The target is a glycosyl transferase family 1 protein from Synechococcus sp. BS56D, or possibly one domain of it. Its site spans helices, strands and loops, with hydrophobic side chains lying beside several acidic ones.

Target sequence: MKIFEYMLARKHIISAKTSSISEIGNEQHFFFYDIDSAESMDTALAASLLAIKKSDYTLPLKAYQHVTSSFTWDARVSRIVDLATQLY

Starting antibody Fv: VH: QVQLLQSGAELVRPGASVTLSCKASGYTFTNYLMHWVKQTPVRGLDWIGAFSPLHEVSASNQKVKGRAILTADKSSSTAYMELRSLTSEDSAVYYCTRGPGPVLLSVWGTGTTVTVSS VL: DVLMTQTPLSLPVSLGGQASISCRSSQSLLDSNGNNSLEWYLQKPGQSPKLLIYKVSNRASGVPDRFSGSGSGTDFTLKISRVETEDLGVYYCFQDNIKGNTFGGGTKLEIK

The predicted pose of the binder on its target:
């Protein structure tokens, strides 16, 4: 589960907007793209590179806070987070 | 100069899997998507999907969802495509090509021929 | 998926003549900014494809001005004036605008 690994690492994230990802976060955490559109994926990549260049870590910080506050109280989610950090 | 060098020809059996590689040089690998395109004499060129080495995520043609797995190794600047559950319809030349910019697919790899024989 | 239909499939021309290749999409390629994400590629025999035209009418670096693209919405045209032997091969249109990324079926440019 690489999405949690990236959120915990405070990395800039782009993601396809799927039902499973929507259960984890939203536009405050990720730059979204359409799973079947290279142009939308390129737009998301460009946005993340611009944020990196400007040292704008608003989304990564919100993503980290979301995972650590909203998911650590659930034992099943805590196991997923622990497994992700051990495997990667 | 930007180059994309692809692995050599593959001969595989139906039902098997194959992994194709694409070695990039001459640019910052993590700043660009890597695209994959299939070519057959009958259908011409078909876009398969794209992968972001920086974010480790992909987009793909819905017709190949779940069968084409796109990955990359950032340390070697090499992109990979694994094709699973091969049929004769997967016999083709496969290209890697770099995007993006104001133009998509501006740099093309050398191509890898895959032959699926019964 | 957006279907891209190219005509003709084969186009014989005389050296020095003109060629015109049509590409029609099943849906409009116009985005909210009024741009069309329509490209043209040439694949010469034994070579990988190369980009000729992007965003309908912009020539890629090194492409001679005898290549011109036009069109909007669903109908697009690539024109080649004063055809040379180096122009021979298969031409593909490509859209990257709406769900899926699709090439046209190709047009083989060949000498009469």
């Amino acid at each position: 589960m690489k999405i949690f690994e990236y959120m915990l690492a405070r990395k800039h994230i782009i993601s396809a907007k799927t039902s499973s990802i929507s259960e984890i976060g939203n536009e405050q955490h990720f730059f979204f793209y359409d799973i079947d559109s290279a142009e939308s994926m390129d737009t998301a990549l460009a946005a993340s590179l611009l944020a990196i260049k400007k040292s704008d870590y608003t989304l990564p910080l919100k993503a980290y806070q979301h995972v650590t506050s909203s998911f650590t109280w659930d034992a099943r989610v805590s196991r997923i987070v622990d497994l992700a950090t051990q495997l990667y | 100069q930007v180059q994309l060098l692809q692995s050599g020809a593959e001969l595989v059996r139906p039902g098997a899997s194959v992994t194709l590689s694409c070695k990039a040089s001459g640019y910052t690998f993590t700043n660009y998507l890597m695209h994959w395109v299939k070519q057959t004499p009958v259908r011409g060129l078909d876009w398969i999907g794209a992968f972001s080495p920086l974010h480790e995520v992909s987009a793909s043609n819905q017709k190949v969802k779940g069968r084409a797995i796109l990955t990359a190794d950032k340390s070697s600047s090499t992109a990979y495509m694994e094709l699973r559950s091969l049929t004769s319809e997967d016999s083709a030349v496969y290209y890697c090509t770099r995007g993006p910019g104001p133009v998509l697919l501006s740099v093309w790899g050398t191509g890898t021929t895959v032959t699926v024989s019964s | 998926d957006v279907l891209m239909t190219q005509t003709p499939l084969s186009l014989p021309v005389s050296l020095g003549g003109q060629a015109s290749i049509s590409c029609r999409s099943s849906q409009s390629l116009l985005d909210s900014n009024g741009n069309n994400s329509l490209e043209w590629y040439l694949q010469k025999p034994g070579q990988s494809p190369k980009l000729l035209i992007y965003k309908v009418s912009n020539r890629a670096s090194g492409v001679p001005d005898r290549f011109s693209g036009s069109g909007s919405g669903t109908d697009f045209t690539l024109k080649i004036s004063r055809v040379e032997t180096e122009d021979l091969g298969v031409y593909y249109c490509f859209q990257d605008n709406i769900k899926g990324n699709t090439f046209g079926g190709g047009t083989k440019l060949e000498i009469k």

Numbering is sequential along each chain. All structures and binding effects described here were computed, not measured, and may be mistaken.

## Design 1

With heavy-chain V57A applied, binding was predicted to strengthen. Alanine at this CDR-H2 position rested against target Ile14 and Tyr33, as valine had, and light-chain Asn101 gained a contact with target Ser37. The smaller side chain may have let the loop settle more comfortably. The change was kept.

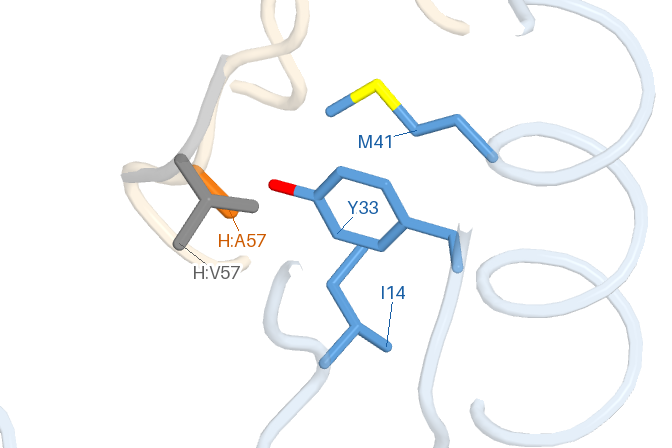
Heavy-chain V57A, with the old side chain gray, the new one orange, and target Ile14, Tyr33 and Met41 blue. In every panel, a dashed line is a polar contact in that particular model; only those that persist from model to model count as bonds in the text.

## Design 2

Carrying heavy-chain H55K, the antibody was expected to bind far less readily. The CDR-H2 histidine had lain against target Ile13 and Ile14 and hydrogen-bonded to Ser48. The variant could not be placed reliably; a flexible, charged lysine probably substituted poorly for a compact polar ring.

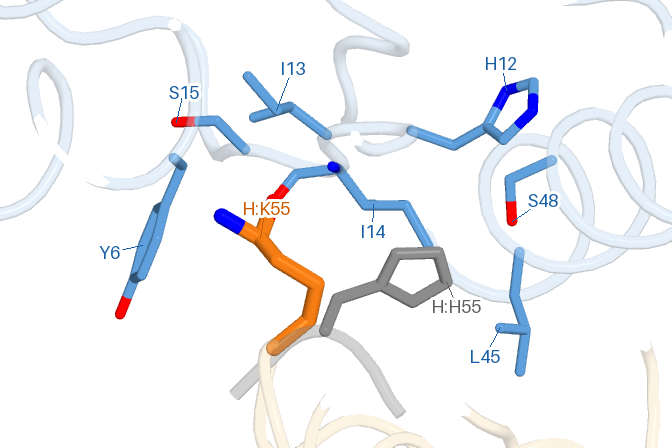
Heavy-chain H55K near target Ile13, Ile14 and Ser48.

## Design 3

Against the best design so far, heavy-chain Y32F+L33N+A59V greatly diminished predicted binding. In CDR-H1, heavy-chain Phe32 stayed peripheral, while Asn33 hydrogen-bonded to target Met41 and Asp42, where leucine had packed. Heavy-chain Val59 in CDR-H2 reached more of the target, but the backbone hydrogen bond between heavy-chain Ser60 and target Ile35 disappeared. Losing that bond or the hydrophobic leucine may have outweighed the additions.

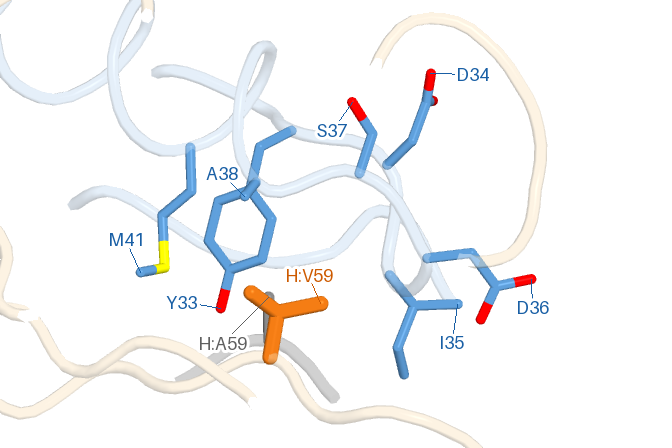
Heavy-chain A59V near target Tyr33, Ile35, Ala38 and Met41.

## Design 4

When light-chain D96Y+N97Y+N101Y was applied, modelled binding weakened. In CDR-L3, Asp96 had hydrogen-bonded to the backbone of target Ala38 and Glu39, and light-chain Asn101 to that of Ala38. The tyrosines lost these bonds, while light-chain position 97 remained marginal. A new salt bridge between light-chain Lys99 and target Asp36 apparently did not compensate.

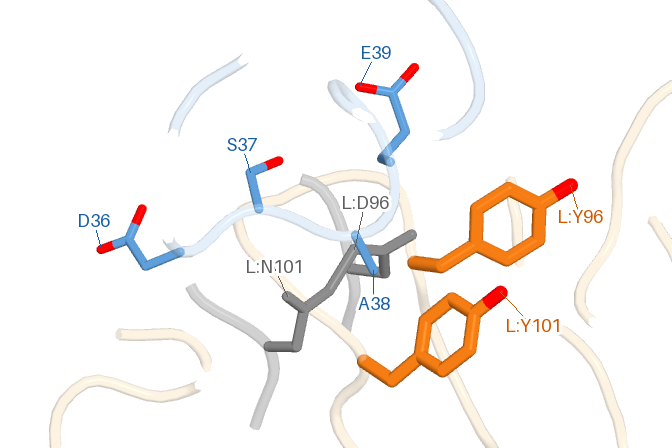
Light-chain N101Y+D96Y near target Asp36, Ala38 and Glu39.

## Design 5

With heavy-chain Y32W+S58F, the antibody was predicted to bind much less readily. Heavy-chain Tyr32 had only grazed target Leu45, and heavy-chain Ser58 had made a backbone hydrogen bond to target Tyr33. No dependable complex emerged, so neither larger ring could be singled out.

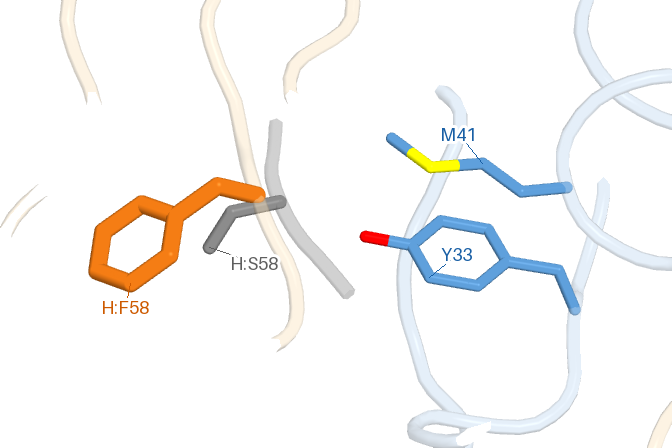
Heavy-chain S58F overlaid on the earlier pose, near target Tyr33 and Met41.

## Design 6

Relative to the best design so far, heavy-chain L104I + light-chain S37T left predicted binding about the same. In CDR-H3, isoleucine met target Ala38 and Asp42, whereas leucine had skimmed Glu39. In CDR-L1, threonine replaced serine's hydrogen bond to target Glu39 with packing. The effects may have cancelled, and neither change was kept.

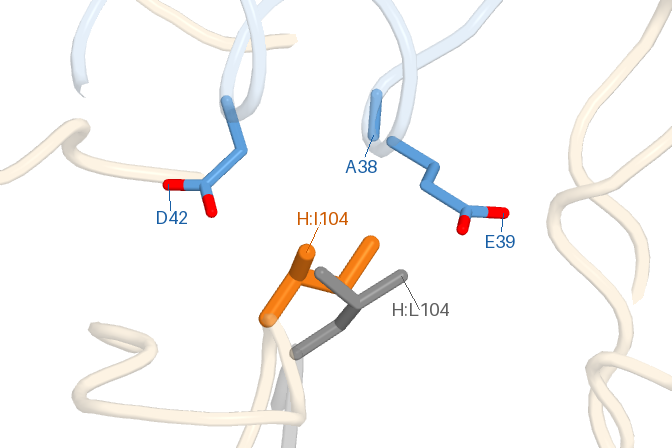
Heavy-chain L104I near target Ala38, Glu39 and Asp42.

## Design 7

Applying heavy-chain L33T+S58D+P100R weakened computed binding sharply. Heavy-chain Leu33 had covered target Met41, Asp42 and Leu45, while Pro100 in CDR-H3 had brushed target Asp42. Reduced hydrophobic cover or either new charge could have been responsible, but the variant's placement was too uncertain to tell.

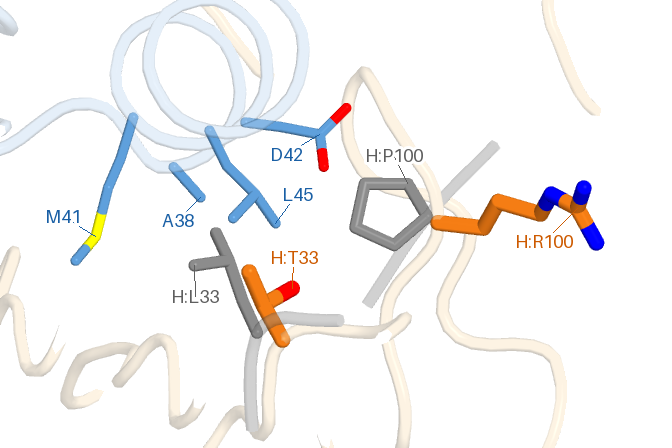
Heavy-chain L33T+P100R overlaid on the earlier pose, near target Met41, Asp42 and Leu45.

## Design 8

Bearing heavy-chain E56V+A57V+P100Y, the antibody was expected to bind far less readily. Glu56 in CDR-H2 had formed a salt bridge with target Lys2 and a hydrogen bond with Tyr6, neither possible for valine's side chain. The design also undid the favorable V57A and enlarged a peripheral residue. No reliable structure was obtained.

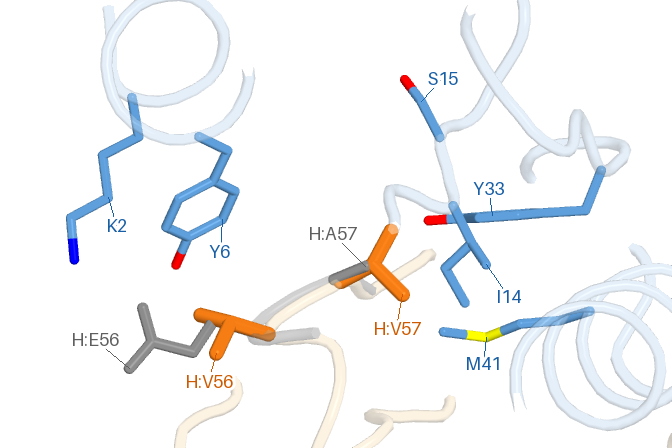
Heavy-chain A57V+E56V overlaid on the earlier pose, near target Lys2, Tyr6, Ile14 and Tyr33.

## Design 9

Compared with the best design so far, heavy-chain Y32H + light-chain D96K improved predicted binding. Light-chain Lys96 gave up aspartate's hydrogen bonds to the target backbone but still lay against target Glu39, without the former like-charge pairing. Heavy-chain position 32 remained marginal. Relief of repulsion was a plausible cause, although not isolated. Both changes were carried forward.

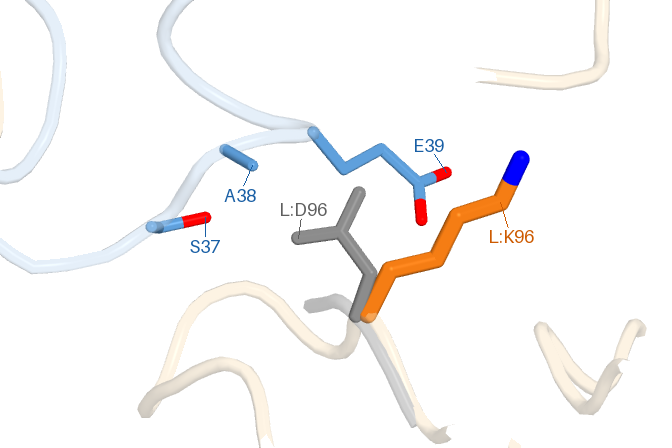
Light-chain D96K near target Ser37, Ala38 and Glu39.

## Design 10

When heavy-chain T30F+L33S+F51Y was introduced, modelled binding fell steeply. Heavy-chain Ser33 hydrogen-bonded to target Asp42 but lacked leucine's packing on Met41 and Leu45, again suggesting a need for hydrophobic cover. Heavy-chain position 30 lost its faint contacts, position 51 stayed marginal, and light-chain Ser37 lost its hydrogen bond to target Glu39.

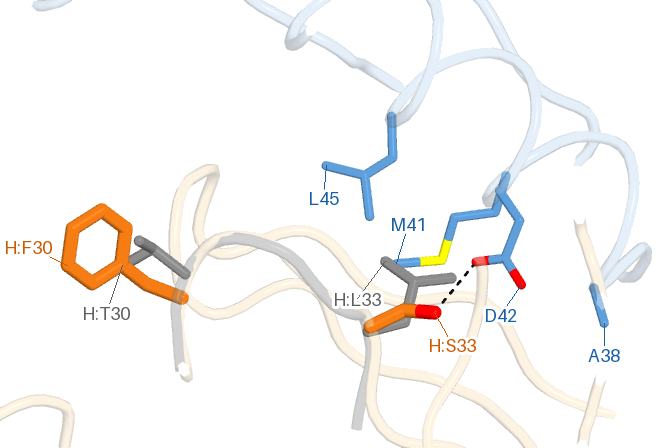
Heavy-chain L33S+T30F near target Met41, Asp42 and Leu45.

## Design 11

With heavy-chain S52N+H55D + light-chain I98A, the antibody was predicted to bind much less readily. Heavy-chain Ser52 and light-chain Ile98 had made only glancing contacts. Removing the histidine from target Ile13, Ile14 and Ser48 was thus the likeliest cause, as in design 2, though the variant could not be confidently positioned.

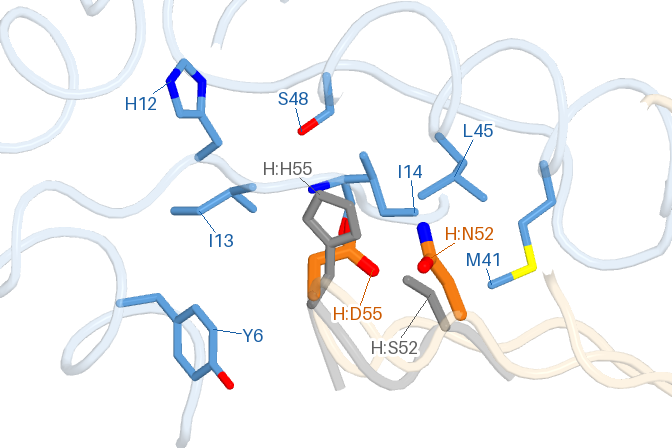
Heavy-chain H55D+S52N overlaid on the earlier pose, near target Ile13, Ile14 and Ser48.

## Design 12

Judged against the best design so far, heavy-chain A59M diminished predicted binding. Alanine had contacted target Tyr33; methionine also reached Ile35, Ser37, Ala38 and Met41. However, heavy-chain Ala57 lost its packing on target Tyr33, and heavy-chain Ser60 lost its backbone bond, as it had with A59V. Extra bulk may have wedged the backbones apart.

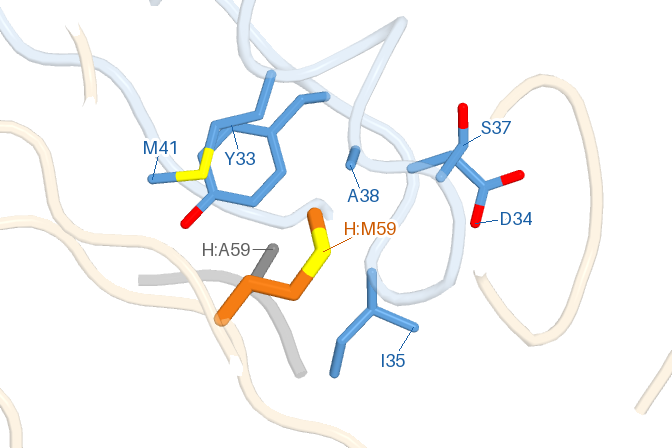
Heavy-chain A59M near target Tyr33, Ile35 and Met41.

## Design 13

Applying heavy-chain F51G + light-chain K99Q weakened computed binding greatly. Both positions touched the target only lightly before and after, although light-chain Lys96 lost its packing on target Glu39. The contacts explained little of so large an effect; glycine may have loosened CDR-H2.

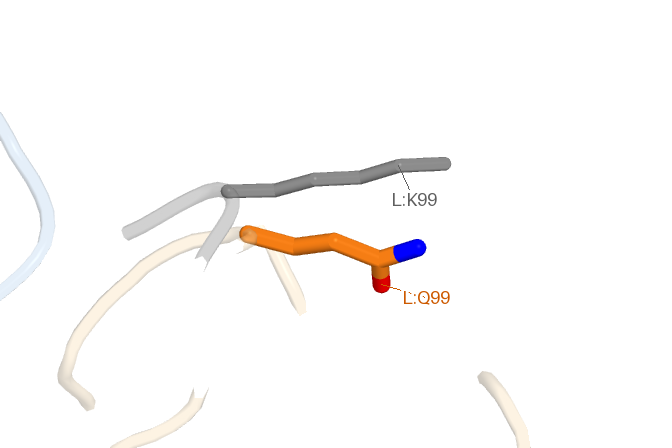
Light-chain K99Q, with no target residue close enough to draw.

## Design 14

Carrying heavy-chain H35D+S58V, the antibody was expected to bind far less readily. His35 in CDR-H1 had rested on target Ala38. Aspartate there might have been repelled by nearby target acids, or valine might have disturbed the backbone bond to target Tyr33. No trustworthy pose was available to check either idea.

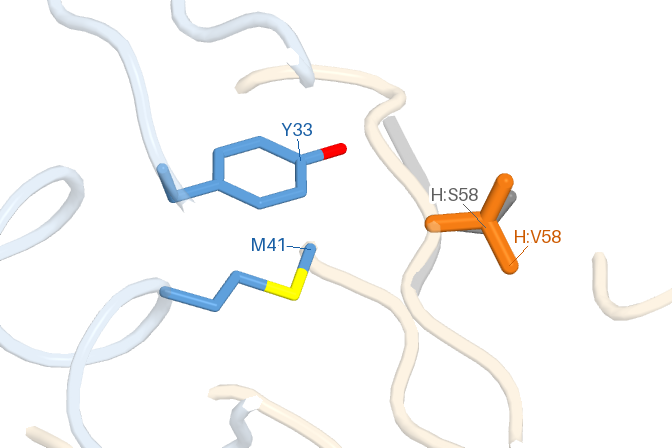
Heavy-chain S58V overlaid on the earlier pose, near target Tyr33 and Met41.

## Design 15

Against the best design so far, heavy-chain F51N reduced predicted binding. Both residues merely grazed target Met41, so contacts did not explain the result. Since designs with tyrosine or glycine here also fared worse, phenylalanine may have supported the shape of CDR-H2.

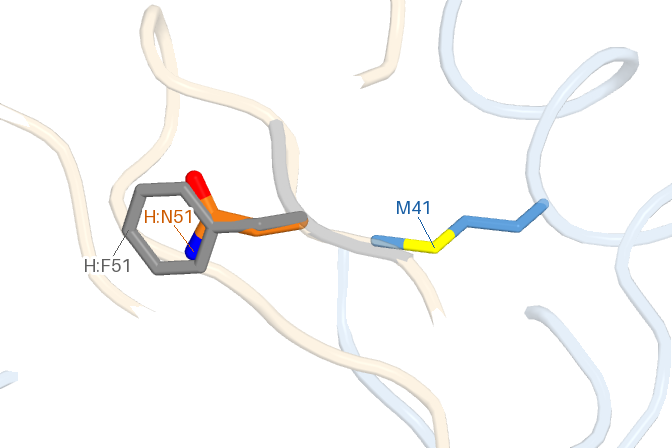
Heavy-chain F51N near target Met41.

## Design 16

With heavy-chain H32Y+S58H+P100S applied, binding was predicted to strengthen. Heavy-chain His58 preserved the backbone bond to target Tyr33, the restored heavy-chain Tyr32 stayed peripheral, and Ser100, like proline, made no steady contact. Heavy-chain Gln62 gained packing on target Ile35, while light-chain Ser37 and Asn101 lost contacts with target Glu39 and Ser37, respectively. These shifts did not clearly explain the gain. All three changes were kept.

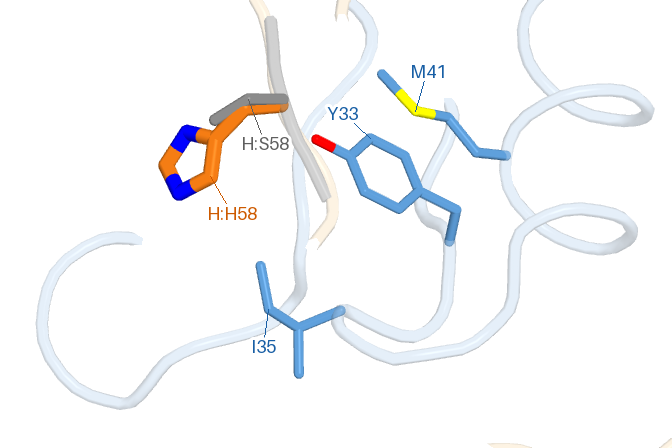
Heavy-chain S58H near target Tyr33, Ile35 and Met41.

## Final design

Design 16 was the best overall, with predicted binding far better than the start and a confidently modelled interface. It carried heavy-chain V57A+S58H+P100S and light-chain D96K.

Final sequence: VH: QVQLLQSGAELVRPGASVTLSCKASGYTFTNYLMHWVKQTPVRGLDWIGAFSPLHEAHASNQKVKGRAILTADKSSSTAYMELRSLTSEDSAVYYCTRGSGPVLLSVWGTGTTVTVSS VL: DVLMTQTPLSLPVSLGGQASISCRSSQSLLDSNGNNSLEWYLQKPGQSPKLLIYKVSNRASGVPDRFSGSGSGTDFTLKISRVETEDLGVYYCFQKNIKGNTFGGGTKLEIK

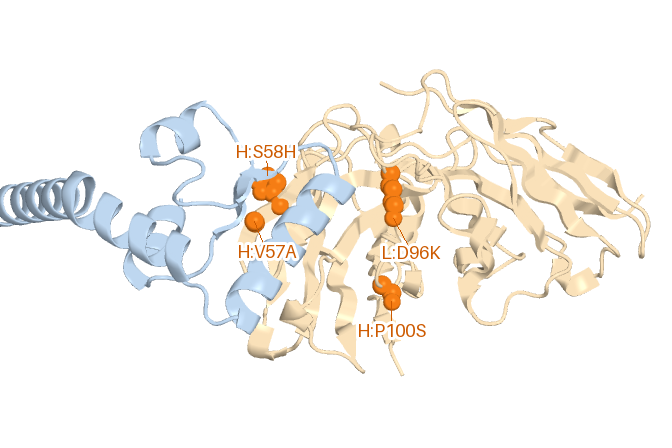
The final complex, with the target pale blue, the antibody pale orange, and side chains differing from the start as orange spheres.

The predictions favored an interface centered on CDR-H2. Heavy-chain His55 supplied a polar ring against target Ile13, Ile14 and Ser48, and heavy-chain Glu56 an acid for target Lys2 and Tyr6. Small alanines were preferred at heavy-chain 57 and 59, alongside backbone bonds from positions 58 and 60 to target Tyr33 and Ile35. Phenylalanine was favored at heavy-chain 51 despite scant contact.

Evidence from combined changes also favored hydrophobic heavy-chain Leu33 over target Met41 and Leu45, lysine rather than aspartate at light-chain 96 beside target Glu39, and hydrogen-bonding light-chain Asn101 at target Ala38. In the heavy chain, the predictions argued against polar replacements at 33, lysine or aspartate at 55, and bulk at 59 that added contacts at the expense of backbone pairing.